Interviewer: The target is the ferrous iron transporter FeoA-like domain-containing protein from Archaea, possibly one domain of a longer chain. Its sequence is: MMPLTIVTEGGECKVRSVRKTKTAPRLREMGFVDTAPLKVLSCNSAGVIVDLNGVRLALCRELASQIMVSC
The binder is a nanobody, and its starting sequence is: QVQLQESGGGLVQAGGSLRLSCAASGRTFSIDVVGWFRQAPGKEREFVAAVRMRSGDTYNADSVKGRFTISRDNAKNTVSLQMNSLKPEDTAVYYCAASLRRYSGSKPFAYWGQGTQVTVSS

In silico complex, binder last:
Amino acid sequence: MMPLTIVTEGGECKVRSVRKTKTAPRLREMGFVDTAPLKVLSCNSAGVIVDLNGVRLALCRELASQIMVSC
Amino acid sequence: QVQLQESGGGLVQAGGSLRLSCAASGRTFSIDVVGWFRQAPGKEREFVAAVRMRSGDTYNADSVKGRFTISRDNAKNTVSLQMNSLKPEDTAVYYCAASLRRYSGSKPFAYWGQGTQVTVSS
Repeated sequence: MMPLTIVTEGGECKVRSVRKTKTAPRLREMGFVDTAPLKVLSCNSAGVIVDLNGVRLALCRELASQIMVSC
Repeated sequence: QVQLQESGGGLVQAGGSLRLSCAASGRTFSIDVVGWFRQAPGKEREFVAAVRMRSGDTYNADSVKGRFTISRDNAKNTVSLQMNSLKPEDTAVYYCAASLRRYSGSKPFAYWGQGTQVTVSS
């Protein structure tokens, strides 16, 4: 299990958990829930763009670091 | 291909420090991320810390934040993990792993070292 922020572009993963922060409910509402399939489309120091269940989402580095995945 | 070799493991008392090194050889110019993972007996391998080799951006697991510091030396193709304030629960085999920058459909971390044992006694 690893933070989303270290996954190389093209990585295909599953969401495992979201860190317990103020933003956790919003992240879960966006679809970051256990077993949700995720592909990293691009990443840089500012954040990541992912395909989450077929939906493209952009996350800043801070939010992305709160999402734990398995690849 | 990339080869990784860990060093610096050993036995240390709780509260002590160790510094692990990961030496990379081969096609090192392709490396995107170098990470440290650890595995205690009977547990799943878990993420510890990582660095993006080109940017120097670092990432730490919550369990080690404030105690462990990852750093890189691109000239020597090495990555170090400074481990301070060690606890018995830090006891594990520590692995260095690398991912490559390419588009590739390969696994995020395709290259792994043999591992180095860290034992923290109370």
Where does the binder sit?

Designer: Every structure and outcome here is computed; nothing is measured. Residues are numbered sequentially along each chain shown. In the starting model, the nanobody covers a greasy patch of the target made of M2 and P3 in a loop and I6 in a helix. Binder residues F37 and F47 in the framework, A50 in CDR2 and F109 in CDR3 lie against parts of it. Polar contacts surround the patch: the binder's D32 and S99 hydrogen-bond to target T8, R52 to the backbone of target T5, and D62 forms a salt bridge with target R19. Y59 in CDR2 rests on target T5, I6 and R61.

Interviewer: Trial 1 is D57Q, in CDR2. The mutation swaps an acid for a neutral amide. What happens?

Designer: Predicted binding is essentially unchanged, so the best design so far stays as it is. D57 makes only slight contact with target S45 and R61, and Q57 keeps a slight touch on R61. Y59 loses its packing on R61. Perhaps the swap costs little because D57 has little contact to lose in this model.

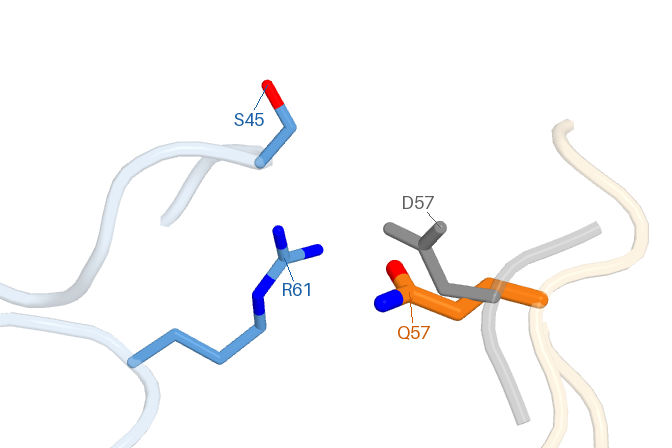
D57Q in CDR2, with the old side chain gray, the new one orange, and target residues S45 and R61 blue. The close-ups each come from a single predicted structure, whose polar contacts are dashed; the text counts only contacts that most of the models share.

Interviewer: Trial 2 is A50Q, also in CDR2: a small nonpolar side chain becomes a longer polar one. How does it fare?

Designer: It is predicted to destabilize the complex, by a large margin, and is not kept. A50 packs against target I6. The model gives no reliable placement for Q50, so its new contacts can't be read. A likely reason is that a larger, polar side chain suits the close, greasy contact with I6 poorly.

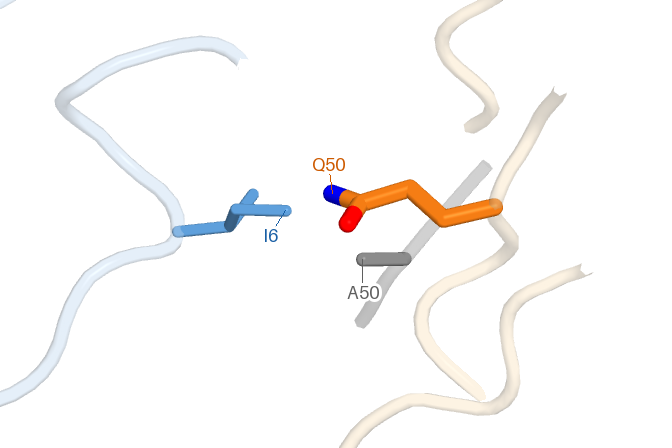
A50Q in CDR2, shown with target residue I6.

Interviewer: Trial 3 is T58I, which trades a small polar residue in CDR2 for a greasy, branched one. And the outcome?

Designer: The mutation is predicted to be tolerated, with no real change, and the best design so far stands. T58 hydrogen-bonds to target R61 through its own backbone, and I58 does the same. Since that contact doesn't use the side chain, it plausibly survives the swap for that reason.

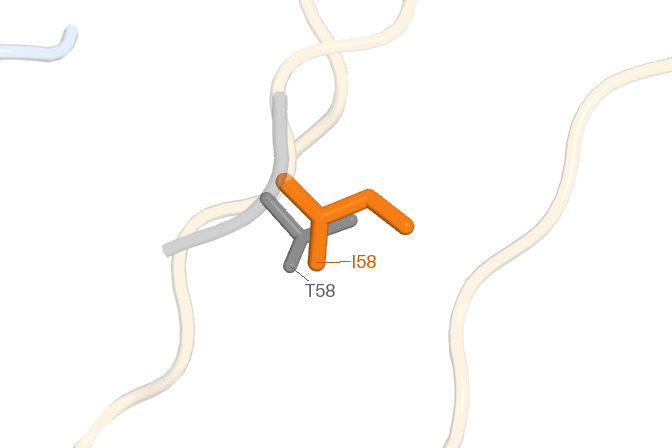
T58I in CDR2, with no target residue close enough to be drawn.

Interviewer: In trial 4, R52F replaces a charged CDR2 side chain with an aromatic ring. What does the model say?

Designer: It is predicted to weaken binding, so R52 remains. The R52 side chain hydrogen-bonds to the backbone of target T5, which phenylalanine's side chain cannot do. F52 has no dependable pose, so what it touches instead is unknown. The bulk of the ring may also be hard to fit here.

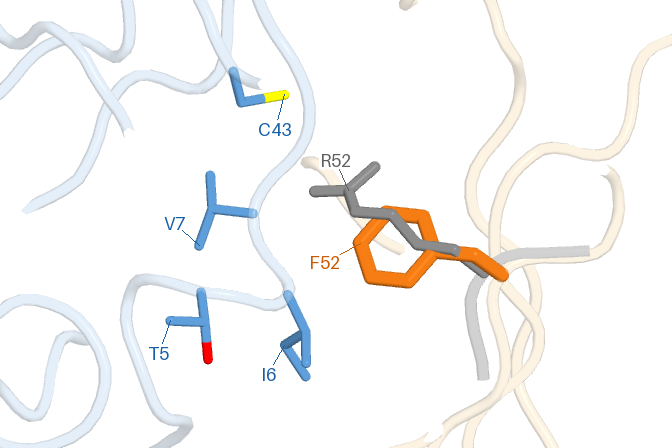
R52F in CDR2, shown with target residues T5, I6, V7 and C43.

Interviewer: Trial 5 makes two mutations together: D57L in CDR2 and F109V in CDR3. Does the pair help or hurt?

Designer: The pair is predicted to bind worse and is dropped. D57 only grazes target S45 and R61, while F109 packs on M2 and I6. Neither new side chain is placed reliably. Valine offers less surface than phenylalanine to cover M2 and I6, which may contribute, but the trial can't divide the loss between the two mutations.

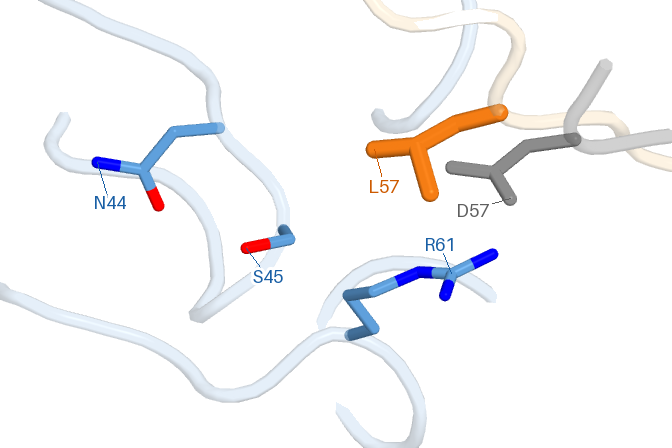
D57L in CDR2, shown with target residues N44, S45 and R61.

Interviewer: Trial 6 is Y103F in CDR3. The ring stays and the hydroxyl goes. What is the result?

Designer: This one is predicted to be advantageous, and F103 is carried forward. Y103 lightly touches target E9 and G10; F103 packs on G11 instead. Nearby, the backbone of G105 gains hydrogen bonds with the backbones of target G10 and E12, and K107 gains one with C71. A less polar ring may simply suit the contact with glycine better.

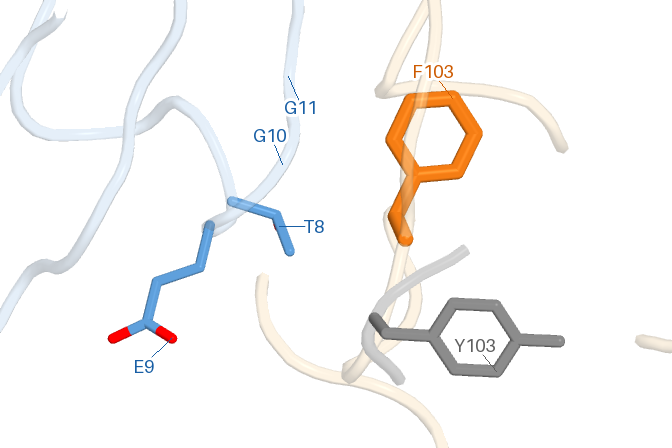
Y103F in CDR3, shown with target residues T8, E9, G10 and G11.

Interviewer: Trial 7 starts from that design and pairs two CDR2 mutations, R52L and S55D. One removes a positive charge, the other adds a negative one. What follows?

Designer: Together they are predicted to strengthen binding, and both are carried forward. R52's hydrogen bond to the T5 backbone goes, and L52 packs on target I6. S55 has no steady partner, whereas D55 forms a salt bridge with R61. Y59 also gains packing on S65. There are costs: D32 and S99 lose their hydrogen bonds to T8, though S99 now packs on it, and G105 loses its bond to G10. Greasy contact with I6 and opposite charge at R61 plausibly outweigh these, but the mutations aren't tested apart.

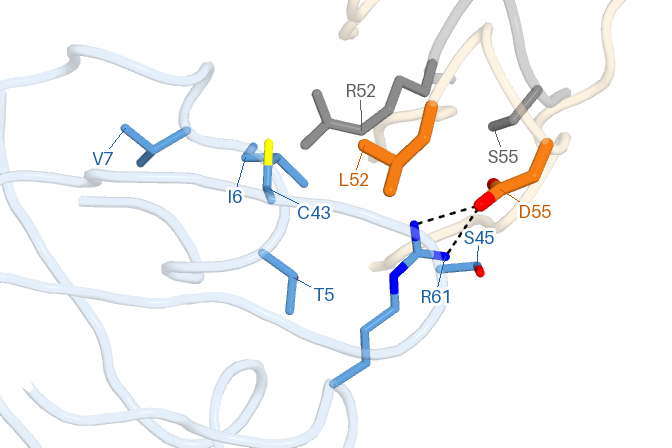
R52L and S55D in CDR2, shown with target residues T5, I6, V7, C43, S45 and R61.

Interviewer: Trial 8 is L100P in CDR3, on the updated design. Proline is a rigid replacement for leucine. How does it do?

Designer: Predicted binding is reduced, and L100 stays. Both L100 and P100 make only slight contact with target T8, so the direct contact explains little. Elsewhere, S99 loses its packing on T8, P108 gains packing on M2, and the binder's R54 comes close to R61, another positive charge. Proline's stiffness may disturb the neighboring loop.

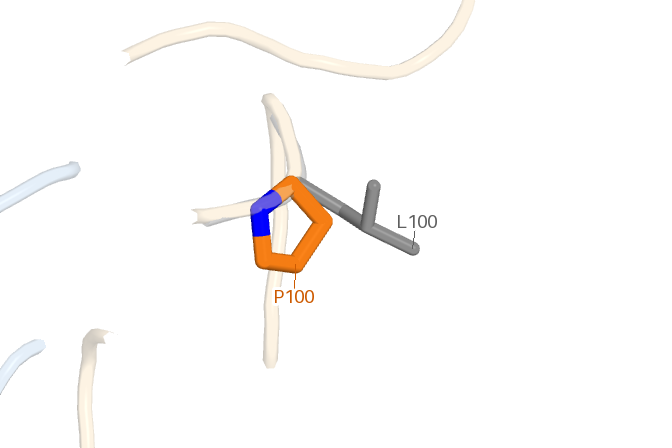
L100P in CDR3, with no target residue close enough to be drawn.

Interviewer: Trial 9 combines R54K and Y59A, both in CDR2. One keeps its charge; the other loses a large aromatic side chain. What happens?

Designer: The double mutant is predicted to bind much worse, so neither mutation is kept. R54 hydrogen-bonds to the backbone of target C43, and K54 finds no steady partner. Y59 packs on T5, I6 and S65, while A59 only brushes P3 and I6. S99 loses its packing on T8 too. Lost aromatic surface at 59 is a plausible cause, but the share of each mutation is unresolved.

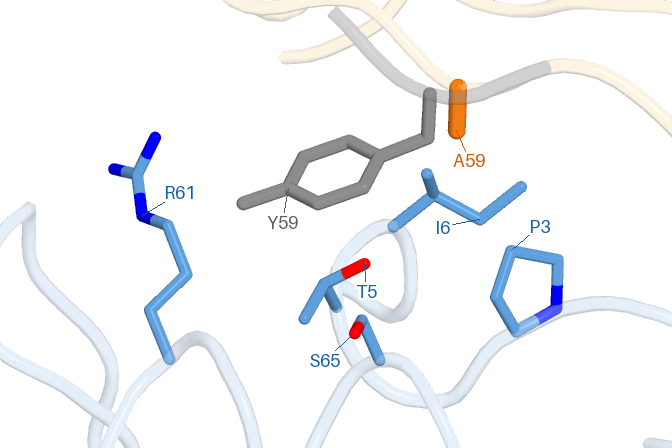
Y59A in CDR2, shown with target residues P3, T5, I6, R61 and S65.

Interviewer: Trial 10 is F109L alone, in CDR3. Leucine is still greasy, but it has no ring. Is that enough?

Designer: No: the mutation is predicted to be severely damaging, and F109 stays. F109 packs on target M2 and I6, and L109 has no trustworthy pose. The likely reading is that greasiness alone doesn't replace the broad aromatic surface. This trial isolates position 109, which trial 5 does not.

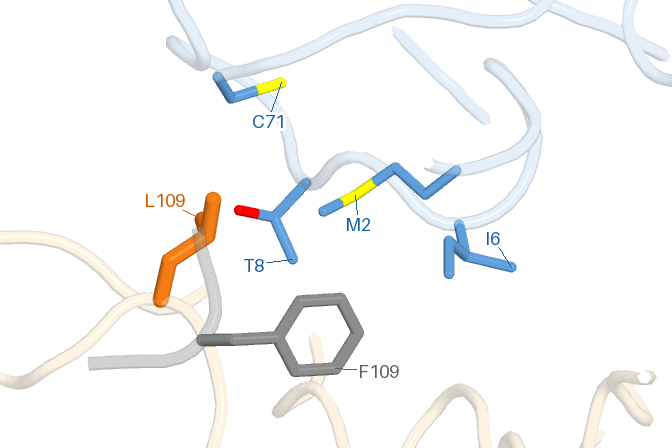
F109L in CDR3, shown with target residues M2, I6, T8 and C71.

Interviewer: Trial 11 pairs D55K with Y59F in CDR2. An acid becomes a base, and a tyrosine loses its hydroxyl. The outcome?

Designer: The pair is predicted to destabilize the complex strongly and is discarded. D55 forms a salt bridge with target R61; Y59 packs on T5, I6 and S65. The model doesn't place either replacement with confidence. Lysine would put a positive charge where R61 already supplies one, a likely problem, but what Y59F adds can't be separated.

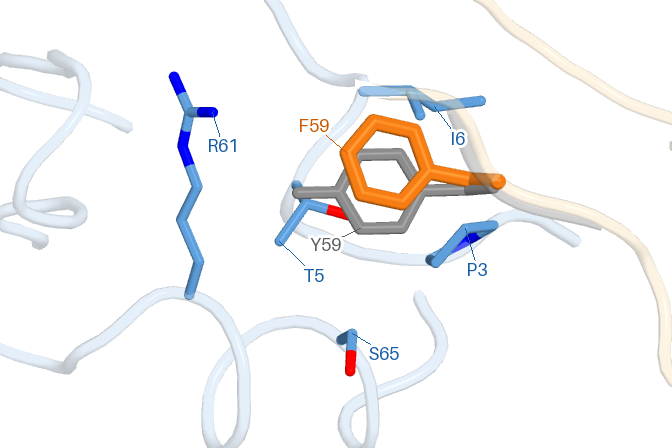
Y59F in CDR2, laid onto the pose of the design it was made from, with target residues P3, T5, I6, R61 and S65.

Interviewer: Trial 12 joins D57T in CDR2 with S106H in CDR3. What does the prediction show?

Designer: Binding is predicted to be weaker, so both original residues remain. In the best design so far, D57 forms a salt bridge with target R61; T57 keeps only a hydrogen bond to it. S106 and H106 each make slight contact with G11, and P108 gains packing there. Giving up the negative charge beside R61 may explain the drop, though S106H could share the blame.

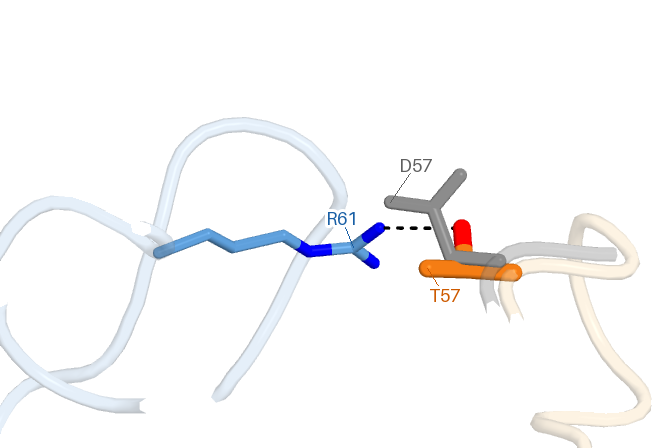
D57T in CDR2, shown with target residue R61.

Interviewer: Trial 13 is V33I in CDR1 with D57S in CDR2. The first adds just a little greasy bulk. How does the pair fare?

Designer: Much worse, by prediction, and it isn't carried on. V33 packs on target I6, and D57 bridges to R61. Neither new residue has a reliable pose. Serine removes the charge that pairs with R61, a possible cause; whether the extra bulk at 33 also hurts is left open.

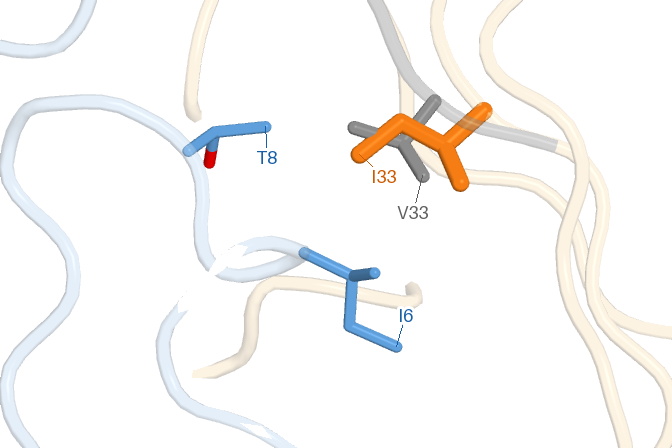
V33I in CDR1, shown with target residues I6 and T8.

Interviewer: Trial 14 puts D57L in CDR2 together with F109I in CDR3. What comes of it?

Designer: The combination is predicted to be highly damaging and is rejected. It removes D57's salt bridge with target R61 and the F109 ring that packs on M2 and I6; the replacements aren't placed dependably. Isoleucine, like leucine, lacks the aromatic surface, which is a likely part of the loss. The contribution of D57L remains unknown.

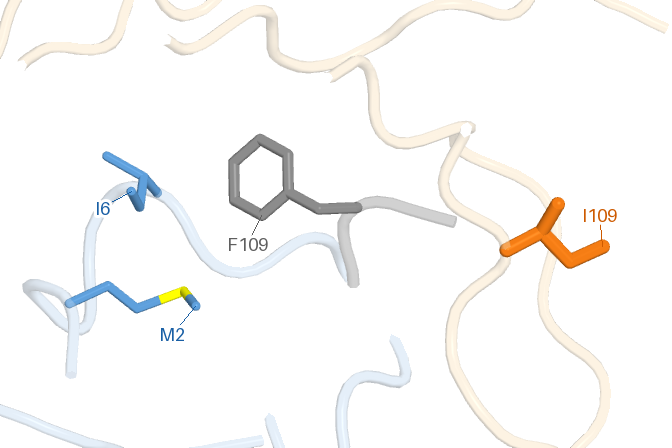
F109I in CDR3, laid onto the pose of the design it was made from, with target residues M2 and I6.

Interviewer: Trial 15 is Y59L in CDR2 plus S99P in CDR3. What is the verdict?

Designer: Predicted binding is greatly reduced, and the best design so far is retained. Y59 packs on target T5, I6 and S65, and S99 packs on T8. No confident contacts can be assigned to L59 or P99. Leucine lacks tyrosine's ring, which may matter across that surface, but the two mutations can't be told apart.

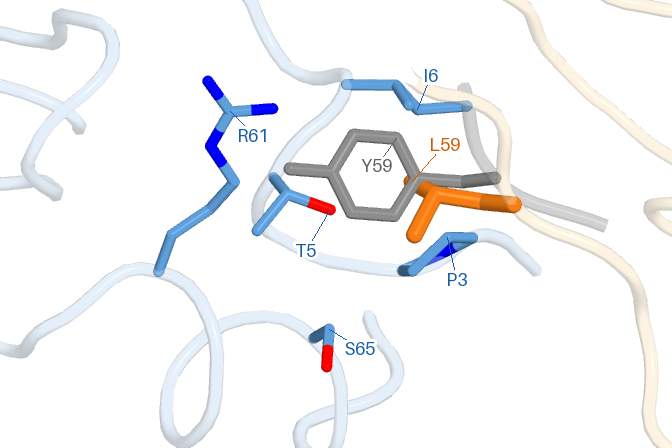
Y59L in CDR2, shown with target residues P3, T5, I6, R61 and S65.

Interviewer: Trial 16 is S30R in CDR1, a small polar residue to a large positive one. Any effect?

Designer: None to speak of: the mutation is predicted to be tolerated, and S30 stays. Neither S30 nor R30 has a steady contact with the target, so the position probably lies outside the working interface.

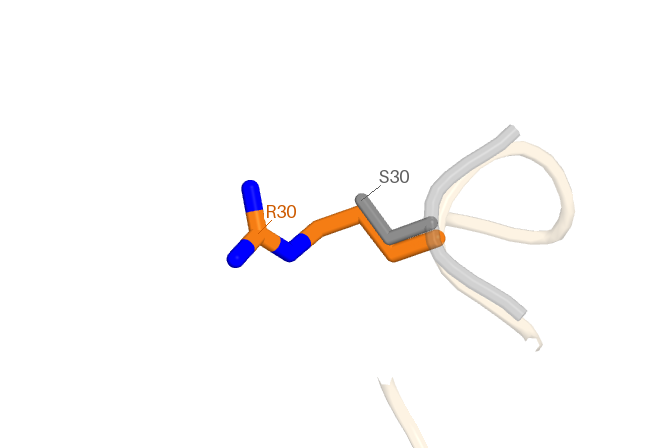
S30R in CDR1, with no target residue close enough to be drawn.

Interviewer: Trial 17 makes S99F and K107Y, both in CDR3. Two larger aromatic side chains come in. What results?

Designer: The pair is predicted to weaken binding severely, so it is not adopted. S99 packs on target T8 and K107 on C71; neither aromatic replacement gets a reliable pose. Phenylalanine may be too bulky for the small contact at T8, but K107Y could be equally responsible.

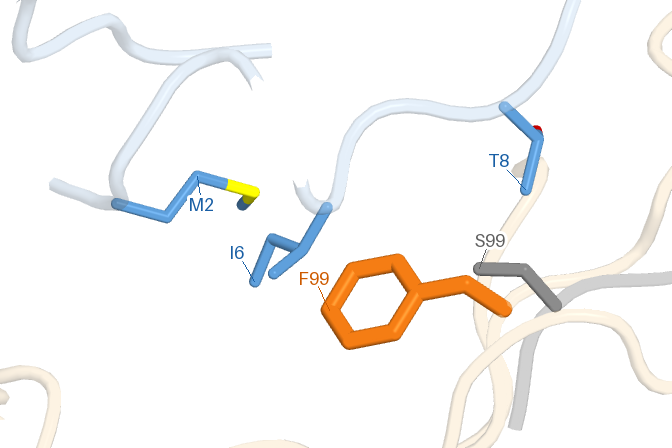
S99F in CDR3, shown with target residues M2, I6 and T8.

Interviewer: So which design stands at the end?

Designer: The one from trial 7, which carries Y103F, R52L and S55D. It is predicted to bind far better than the start, with moderate confidence in the modelled interface. Its sequence is: QVQLQESGGGLVQAGGSLRLSCAASGRTFSIDVVGWFRQAPGKEREFVAAVLMRDGDTYNADSVKGRFTISRDNAKNTVSLQMNSLKPEDTAVYYCAASLRRFSGSKPFAYWGQGTQVTVSS

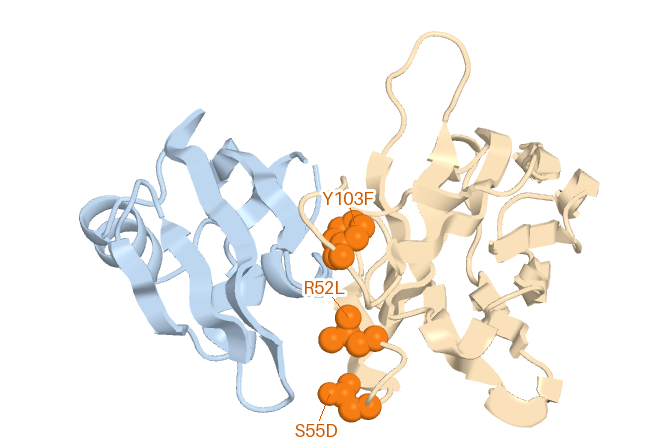
The whole final complex, with the target pale blue, the binder pale orange, and the side chains that differ from the start as orange spheres.

Interviewer: What does this target want from a binder?

Designer: The predictions favor a greasy, well-fitted core over M2, P3 and I6. F109 matters most clearly: leucine alone is strongly disfavored, and valine and isoleucine also fare badly, though alongside D57L. Position 50 favors a small nonpolar residue over glutamine. At 52, leucine appears in a favored pair, while phenylalanine is disfavored, so not every greasy side chain will do. Y59 looks worth keeping, since every tested change there accompanies a large predicted loss, but always with a second mutation.

Around R61, the predictions favor negative charge. D55 arrives in a favored pair, and the pair containing D55K does badly. D57 is less certain: D57Q is neutral in the starting design, and later losses at 57 all come with partners. In CDR3, F103 is favored over tyrosine beside the glycines, L100 over proline, and a small serine at 99 seems safer than proline or phenylalanine, again judged only from pairs. The things to avoid are polar bulk against I6, ringless replacements at 109 and, more tentatively, added positive charge near R61.